# Side-chain swaps in a minibinder against a phasin family protein

The site on this phasin family protein poses a mixed chemical problem. Its mostly helical surface sets tryptophans and leucines among acidic and basic side chains, so a binder has to cover greasy patches while accommodating charges of both signs.

Target sequence: MVKFDEFFKELGKELVEFAEYSWRKYRDAAIKDGKVFLEKNKADLERWIKLLASGALTQDDFEWLIAGKKDLAEMYALKQAGLTKVALDRFINGLIDTIVATAFKSLKI

Starting minibinder, 92 residues: MSEEEEKLLKEGLELLVKALEKAGVKDLEIEPIEKNGRIKIRITGKYKGKKVVLEAPIEIAIEIAKFRSDEENPIDEETLIKLLMNYLKVIN

Modelled complex:
């Protein structure tokens, strides 16, 4: 059984690292927007990581579900900081990759 | 499966079919399949003259129904179409 609280804490740490190393100029905005997304989708993430752990979802299925959340378009702090659409898309893809990578690290698969 | 999950599954399958039809996929056929001991949905059709297939766990259909029911940010049909077209595979 995946311990979701531990996963979610680790995901928060991985978000900070992602923002710091890949988005340093926009670090505070990236962390703020990333945390808003994670908190708004916490229940969905808990449900989906349990399905991933049970084998009901593949990695591609898990990533697909995350990519479908319209909340990904709500990166308000990064938009306010002036990121272009291309840069926002790159951040969004990196955020999805961070979530997926953290999930697999937690599942040790 | 609960009555609520069965309702969501039916709604999700209807949304999948409608989105694929709007995308231009014709002659849609849906069948349950079993893969690695799990029930999946297999949808086949024709897109621009080529045979296409989508295979997804039933949980994907359930979650799609939940996306349309999201109180703040329901998925719109264009976004669903884009995601589904990335899920499709061409077969011979």
């Amino acid at each position: 059984m995946v311990k979701f609280d531990e996963f979610f804490k680790e995901l928060g740490k991985e978000l900070v690292e992602f923002a710091e190393y890949s988005w340093r100029k926009y670090r505070d905005a990236a962390i703020k927007d990333g945390k808003v997304f994670l908190e708004k989708n916490k229940a969905d993430l808990e449900r989906w990581i349990k399905l991933l752990a049970s084998g009901a979802l593949t990695q591609d299925d898990f990533e697909w579900l995350i990519a479908g959340k319209k909340d990904l378009a709500e990166m308000y702090a990064l938009k306010q900081a002036g990121l272009t659409k291309v840069a926002l898309d790159r951040f969004i893809n990196g955020l999805i990759d961070t979530i997926v990578a953290t999930a697999f690290k937690s599942l040790k698969i | 499966m609960s009555e609520e999950e069965e309702k969501l599954l039916k709604e999700g399958l209807e949304l999948l079919v409608k989105a694929l039809e709007k995308a231009g996929v014709k002659d849609l056929e849906i069948e349950p399949i079993e893969k690695n001991g799990r029930i999946k949905i297999r949808i086949t059709g024709k897109y621009k003259g080529k045979k296409v297939v989508l295979e997804a766990p039933i949980e994907i259909a359930i979650e799609i129904a939940k996306f349309r029911s999201d109180e703040e940010n329901p998925i719109d049909e264009e976004t669903l179409i884009k995601l589904l077209m990335n899920y499709l595979k061409v077969i011979n």

All structures and binding outcomes here are computed, not measured in the lab. Each mutant is built on and compared with the current lead, the best design so far.

## Glutamate 63 to serine, leucine 83 to isoleucine

In binder helix 2, Glu63 forms a salt bridge with target Arg47, hydrogen-bonds to Trp48 and rests against Trp48 and Leu65. In helix 3, Leu83 touches target Trp64 and Ala67, with a backbone hydrogen bond to Trp64.

As for this pair, the binder ends up with far worse predicted binding. No reliable pose emerges. Serine is probably too short to replace glutamate's contacts, though either swap could be responsible.

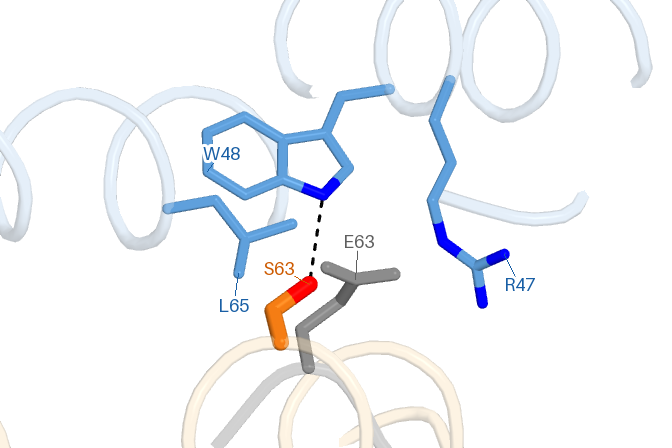
Glutamate 63 to serine, with the old side chain gray, the new one orange, and target Arg47, Trp48 and Leu65 blue. Throughout, dashed lines are the polar contacts of just the one model drawn; the text goes by what most predictions agree on, which may be fewer bonds.

## Proline 74 to aspartate

Binder Pro74 sits in a loop and only grazes target Lys70.

The predicted binding outlook for this swap is negative. The mutant cannot be placed with confidence, and so faint a contact does not explain why. Proline restricts the backbone, so it may hold the loop in shape.

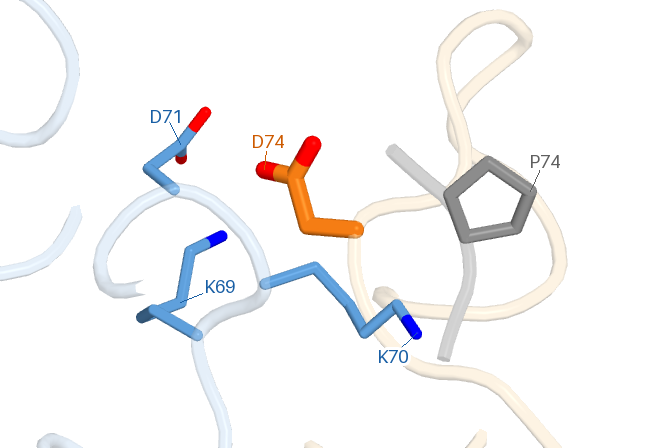
Proline 74 to aspartate, overlaid on the earlier pose, with target Lys69, Lys70 and Asp71.

## Arginine 38 to threonine

From binder strand 2, Arg38 hydrogen-bonds to the backbone of target Ser54 and Gly55 and lies against Gly55 and Ala56.

This swap is flagged as probably indistinguishable from the current lead in predicted binding, and is not kept. Thr38 makes no lasting contact, and binder Ile60 leaves target Asp61, suggesting that these interactions are dispensable.

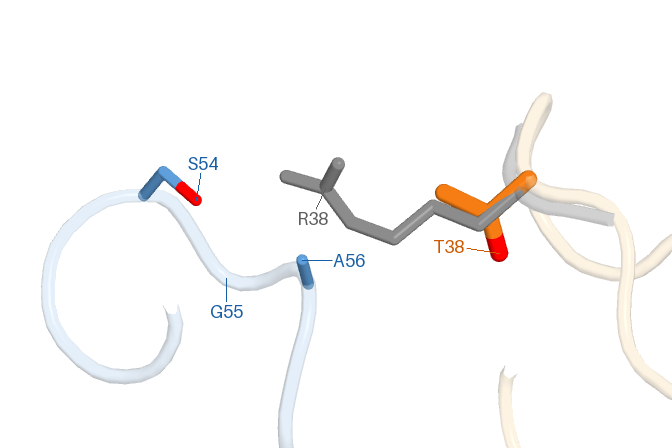
Arginine 38 to threonine, with target Ser54, Gly55 and Ala56.

## Glutamate 59 to phenylalanine, asparagine 73 to leucine

Binder Glu59, in helix 2, leans on target Leu51, while loop residue Asn73 hydrogen-bonds to target Asp71.

Against the target, these swaps make for a far worse predicted binder. The pose is uncertain. A bulky ring may fit poorly, and leucine's side chain cannot hydrogen-bond, but the effects cannot be separated.

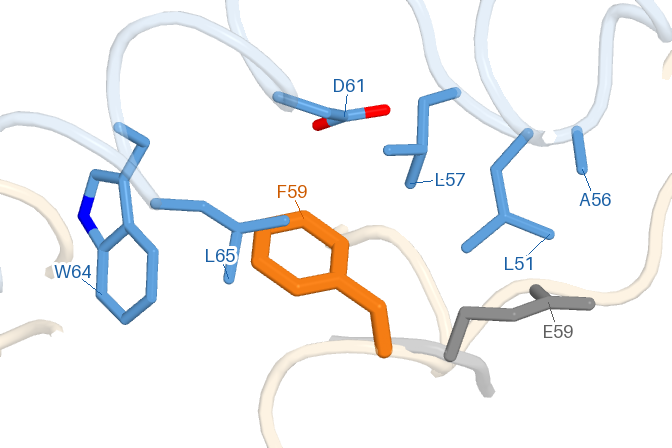
Glutamate 59 to phenylalanine, overlaid on the earlier pose, with target Leu51, Ala56, Leu57, Asp61, Trp64 and Leu65.

## Isoleucine 60 to valine, proline 74 to glutamate

Binder Ile60, in helix 2, nestles against target Asp61, Trp64 and Leu65. Pro74 brushes target Lys70.

With both swaps, the binder is expected to bind far less tightly. No dependable complex is modelled. Valine may underfill the space, although replacing the proline is already unfavorable in the aspartate mutant.

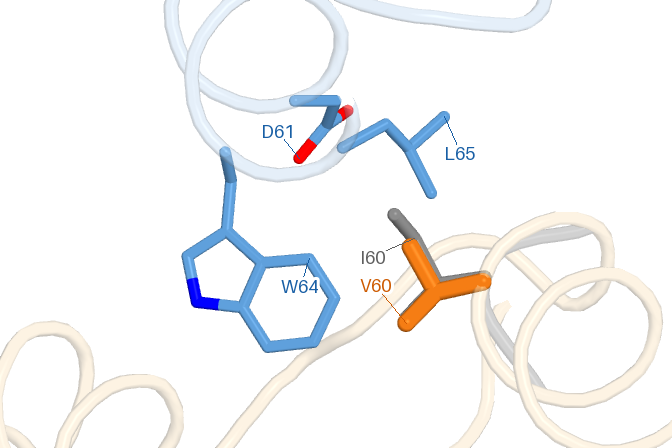
Isoleucine 60 to valine, overlaid on the earlier pose, with target Asp61, Trp64 and Leu65.

## Phenylalanine 67 to lysine, tyrosine 87 to glutamate

Binder Phe67, in helix 2, covers target Trp48, Leu65, Gly68 and Lys69. Tyr87, in helix 3, hydrogen-bonds to target Asp61 and touches Trp64.

As for this mutant, predicted binding ends up worse. Lys67 hydrogen-bonds to the backbone of target Gly68, and Glu87 keeps only the Trp64 contact. The pose shifts, pairing binder Lys40 with target Asp61 and breaking the hydrogen bonds of binder Arg38. Lost nonpolar cover and an acid facing Asp61 could both contribute.

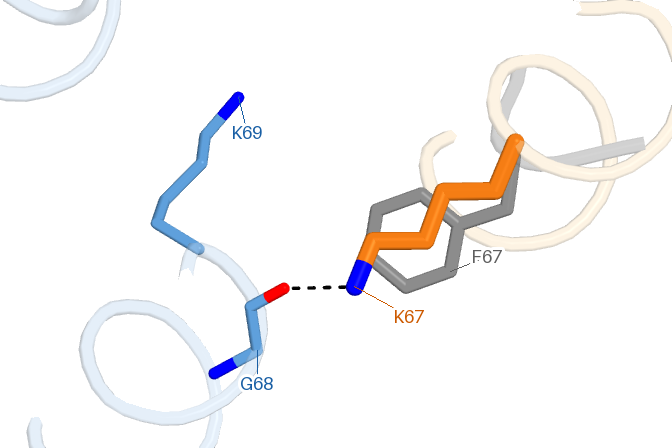
Phenylalanine 67 to lysine, with the old binder overlaid on the new pose beside target Gly68 and Lys69.

## Asparagine 73 to aspartate, tyrosine 87 to arginine

Both binder residues hydrogen-bond to target acids, Asn73 to Asp71 and Tyr87 to Asp61. The tyrosine also meets target Trp64.

The predicted binding outlook is strongly positive, and this mutant becomes the current lead. Asp73 forms a salt bridge with target Lys70, and Arg87 forms one with Asp61 while still lying against Trp64. Binder Asp70 loses its bridge to target Lys69. Better charge matching probably explains the gain, but neither swap can take sole credit.

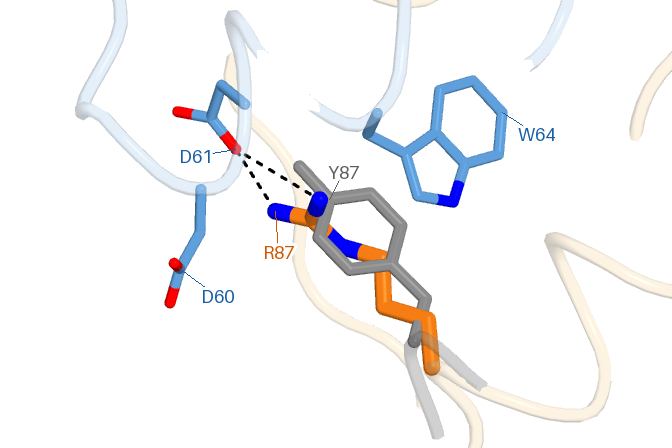
Tyrosine 87 to arginine, with target Asp60, Asp61 and Trp64.

## Glutamate 59 to alanine, aspartate 70 to glutamate

Binder Glu59 now touches target Leu51 and Ala56, while loop residue Asp70 has no consistent partner.

The prediction flags this pair as probably looser than the current lead. Ala59 only skims target Ala56 and Leu57, and Glu70 remains unpartnered. Reduced packing at position 59 is a plausible cause, though it is not isolated.

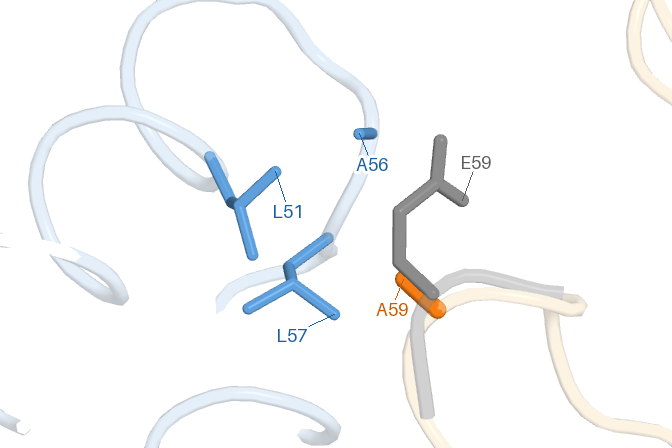
Glutamate 59 to alanine, with target Leu51, Ala56 and Leu57.

## Proline 57 to isoleucine, glutamate 63 to threonine

Binder Pro57, in strand 3, rests on target Asp61. Glu63 engages target Arg47, Trp48 and Leu65.

Against the target, the pair is predicted to make a much poorer binder. No trustworthy pose results. Threonine lacks glutamate's reach and charge, which may matter, and removing proline may also alter the backbone.

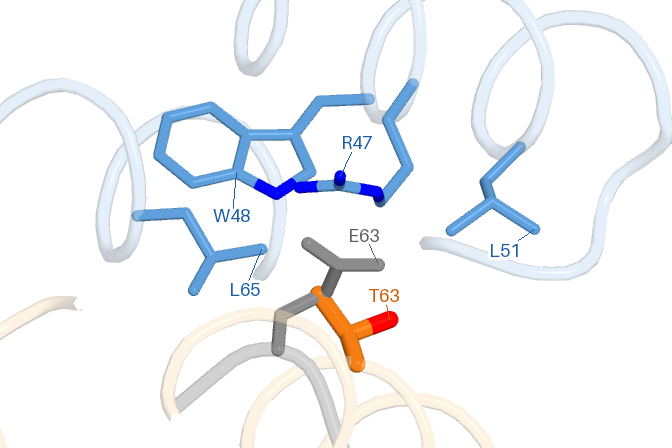
Glutamate 63 to threonine, with target Arg47, Trp48, Leu51 and Leu65.

## Arginine 38 to asparagine, leucine 84 to serine

Binder Arg38 contacts target Ser54, Gly55 and Ala56, and Leu84, in helix 3, sits against target Trp64.

With these swaps, binding is expected to be far weaker. Asn38 has no stable contact and Ser84 scarcely reaches Trp64. Binder Ile64 and Leu80 leave that tryptophan, Leu83 loses its hydrogen bond to it, and Leu16 and Leu54 move in. Since position 38 tolerates threonine, disturbed packing around Trp64 is the likelier cause.

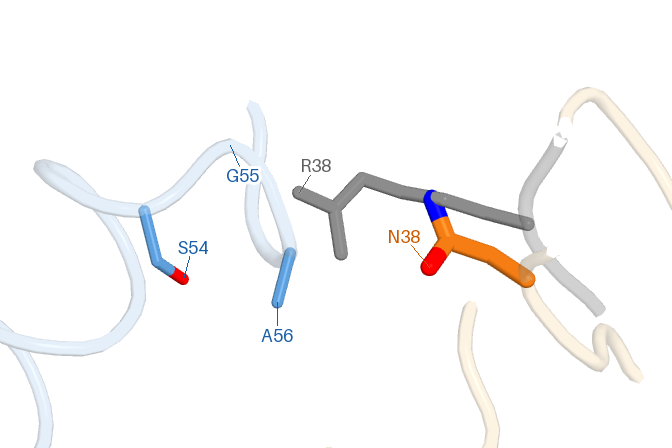
Arginine 38 to asparagine, with target Ser54, Gly55 and Ala56.

## Phenylalanine 67 to glutamate

In the current lead, binder Phe67 lies across target Trp48, Gly68 and Lys69.

As for glutamate here, the binder ends up far worse in the prediction. Glu67 gains a salt bridge with target Lys69 but sits near the like charge of Asp44 and no longer covers Trp48. Binder Leu80 also leaves target Trp64. Repulsion and lost packing apparently outweigh the new bridge.

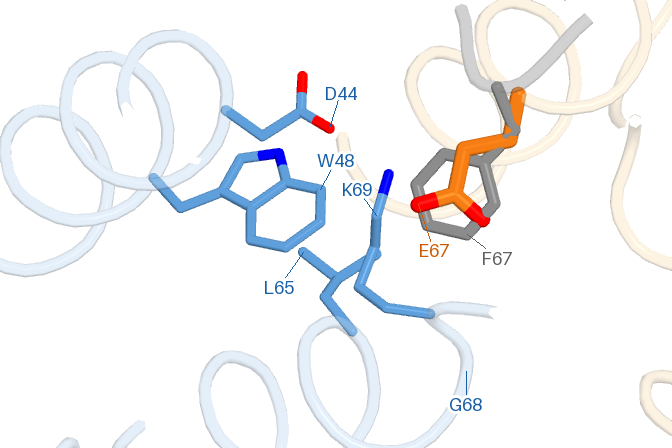
Phenylalanine 67 to glutamate, with target Asp44, Trp48, Leu65, Gly68 and Lys69.

## Glutamate 63 to serine, glutamate 71 to valine

Binder Glu63 bonds with target Arg47 and Trp48 and touches Leu65. Loop residue Glu71 just reaches target Lys70.

The computed binding outlook is strongly negative, and the pose is unresolved. Every mutant lacking Glu63 fares this way, which points to its importance, although each also carries another swap.

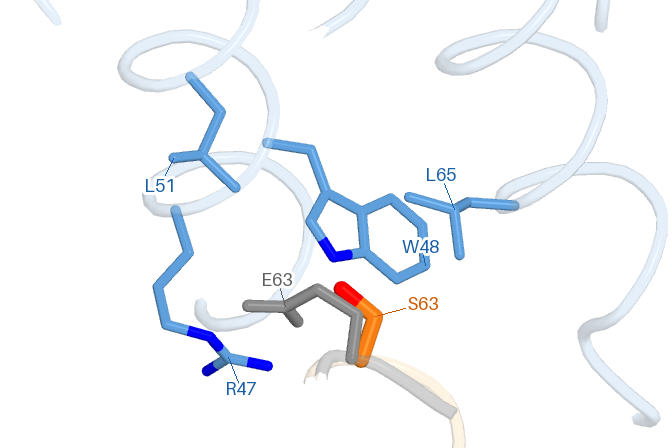
Glutamate 63 to serine, overlaid on the earlier pose, with target Arg47, Trp48, Leu51 and Leu65.

## Phenylalanine 67 to methionine

The ring of binder Phe67 contacts target Trp48, Gly68 and Lys69.

The prediction flags methionine as probably tighter than the current lead, and the swap is carried forward. Met67 retains the Trp48 and Lys69 contacts. Binder Asp73 gains a salt bridge with target Lys40, while binder Thr79 and Lys82 reach target Asp71 by hydrogen bond and salt bridge, respectively. A flexible nonpolar chain may preserve the packing while letting nearby polar groups settle closer.

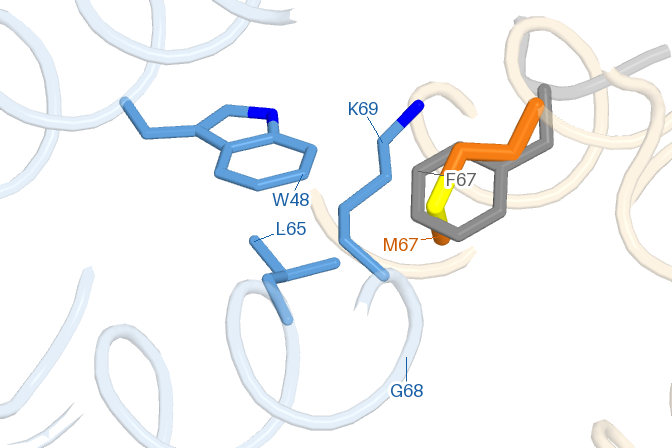
Phenylalanine 67 to methionine, with target Trp48, Leu65, Gly68 and Lys69.

## Glutamate 59 to aspartate

Binder Glu59 rests against target Leu51 and Ala56.

Against the target, this swap makes for an essentially unchanged predicted binder, so the current lead stays. Asp59 still touches Leu51, though binder Ile60 leaves target Leu65 and binder Asp70 nears target Asp44. The shorter acid seems to preserve enough packing.

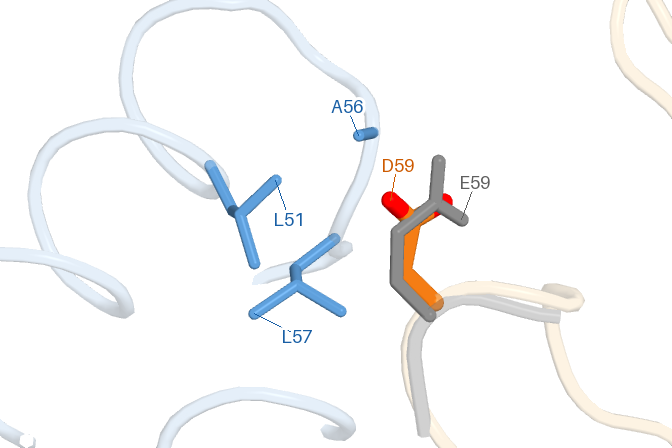
Glutamate 59 to aspartate, with target Leu51, Ala56 and Leu57.

## Aspartate 76 to threonine

Binder loop residue Asp76 pairs with target Lys70 in the starting design but has no regular partner in the current lead.

With threonine, the binder is expected to bind more tightly, and this mutant becomes the current lead. Thr76 is also unpartnered, so direct contacts do not explain the gain. Binder Thr79 now touches target Gly68, perhaps reflecting an adjustment where the loop meets helix 3.

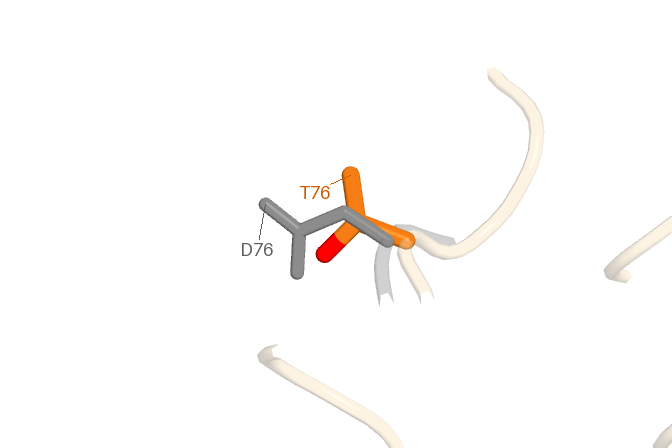
Aspartate 76 to threonine, with no target residue near enough to draw.

## Arginine 87 to threonine

Binder Arg87 forms a salt bridge with target Asp61 and lies along Trp64.

As for this swap, modelled binding ends up worse. Thr87 loses the bridge and hardly reaches Trp64. Binder Thr79 lets go of target Gly68 and Asp71, and binder Asp73 approaches the like charge of Asp71, although binder Asp70 regains target Lys69. Arginine's length and charge probably both matter.

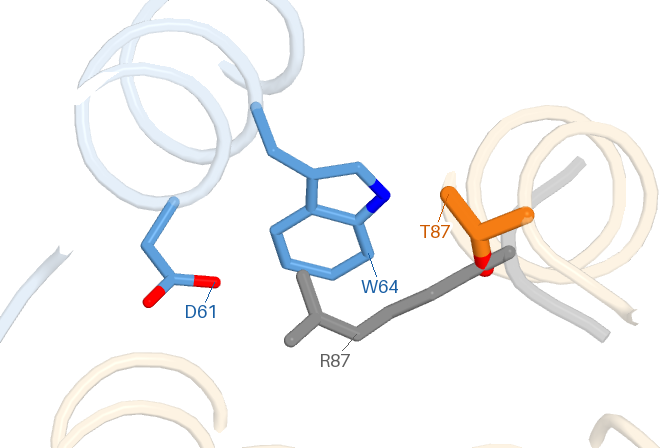
Arginine 87 to threonine, with target Asp61 and Trp64.

## Isoleucine 60 to leucine

Binder Ile60 fits against target Asp61, Trp64 and Leu65.

The predicted binding outlook is neutral, and isoleucine stays. Leu60 keeps Asp61 and Trp64 but loses Leu65, suggesting that a nonpolar chain of equal size can serve despite different branching.

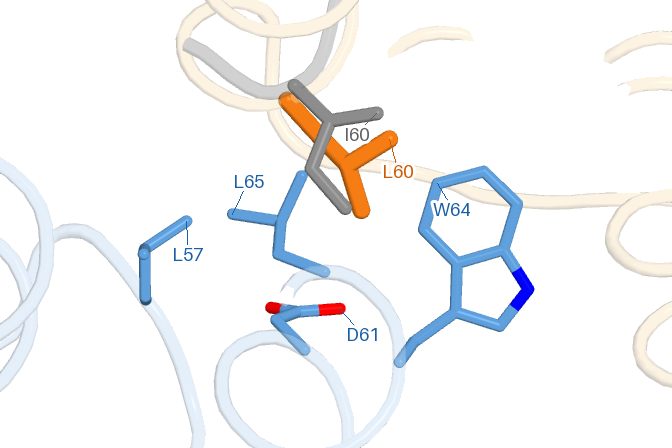
Isoleucine 60 to leucine, with target Leu57, Asp61, Trp64 and Leu65.

## Isoleucine 60 to tyrosine

Binder Ile60 again starts against target Asp61, Trp64 and Leu65.

The prediction flags tyrosine as probably far looser than the current lead. Tyr60 touches Trp64 and Leu65, but the pose shifts. Binder Lys40 pairs with target Asp61, while binder Arg38 and Glu59 lose contacts around target Ser54 to Ala56. The ring is probably too large for the original fit.

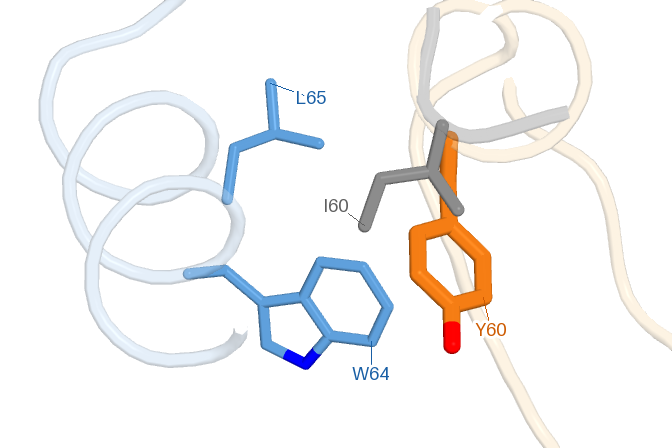
Isoleucine 60 to tyrosine, with the old binder overlaid on the new pose beside target Trp64 and Leu65.

## The resulting design

The best design overall carries asparagine 73 to aspartate, tyrosine 87 to arginine, phenylalanine 67 to methionine and aspartate 76 to threonine. It is predicted to bind far better than the start, with a confidently modelled interface.

Final sequence: MSEEEEKLLKEGLELLVKALEKAGVKDLEIEPIEKNGRIKIRITGKYKGKKVVLEAPIEIAIEIAKMRSDEEDPITEETLIKLLMNRLKVIN

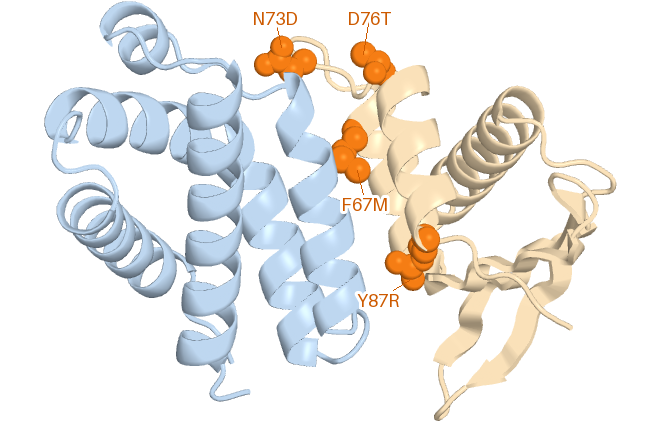
The whole final complex, with the target pale blue, the binder pale orange and side chains that differ from the start as orange spheres.

## What this target wants from a binder

The predictions favor nonpolar cover over the target's tryptophans. Binder Ile60, Ile64, Leu83 and Leu84 surround target Trp64, and position 60 accepts leucine as well as isoleucine. Over target Trp48, binder position 67 does better with flexible methionine than with phenylalanine.

Around that core, they favor long, complementary charged side chains: binder Glu63 for target Arg47 and Trp48, and binder Arg87 for target Asp61. Binder Asp73, Thr79 and Lys82 add polar contacts at the edge. Threonine is preferred to aspartate at binder position 76, either acid suits 59, and Arg38 appears replaceable.

The predictions argue against a bulky ring at binder position 60, an acid at 67, a short side chain at 87 and an acid in place of Pro74. On the weaker evidence of paired swaps, they also disfavor small polar residues at 63 and 84.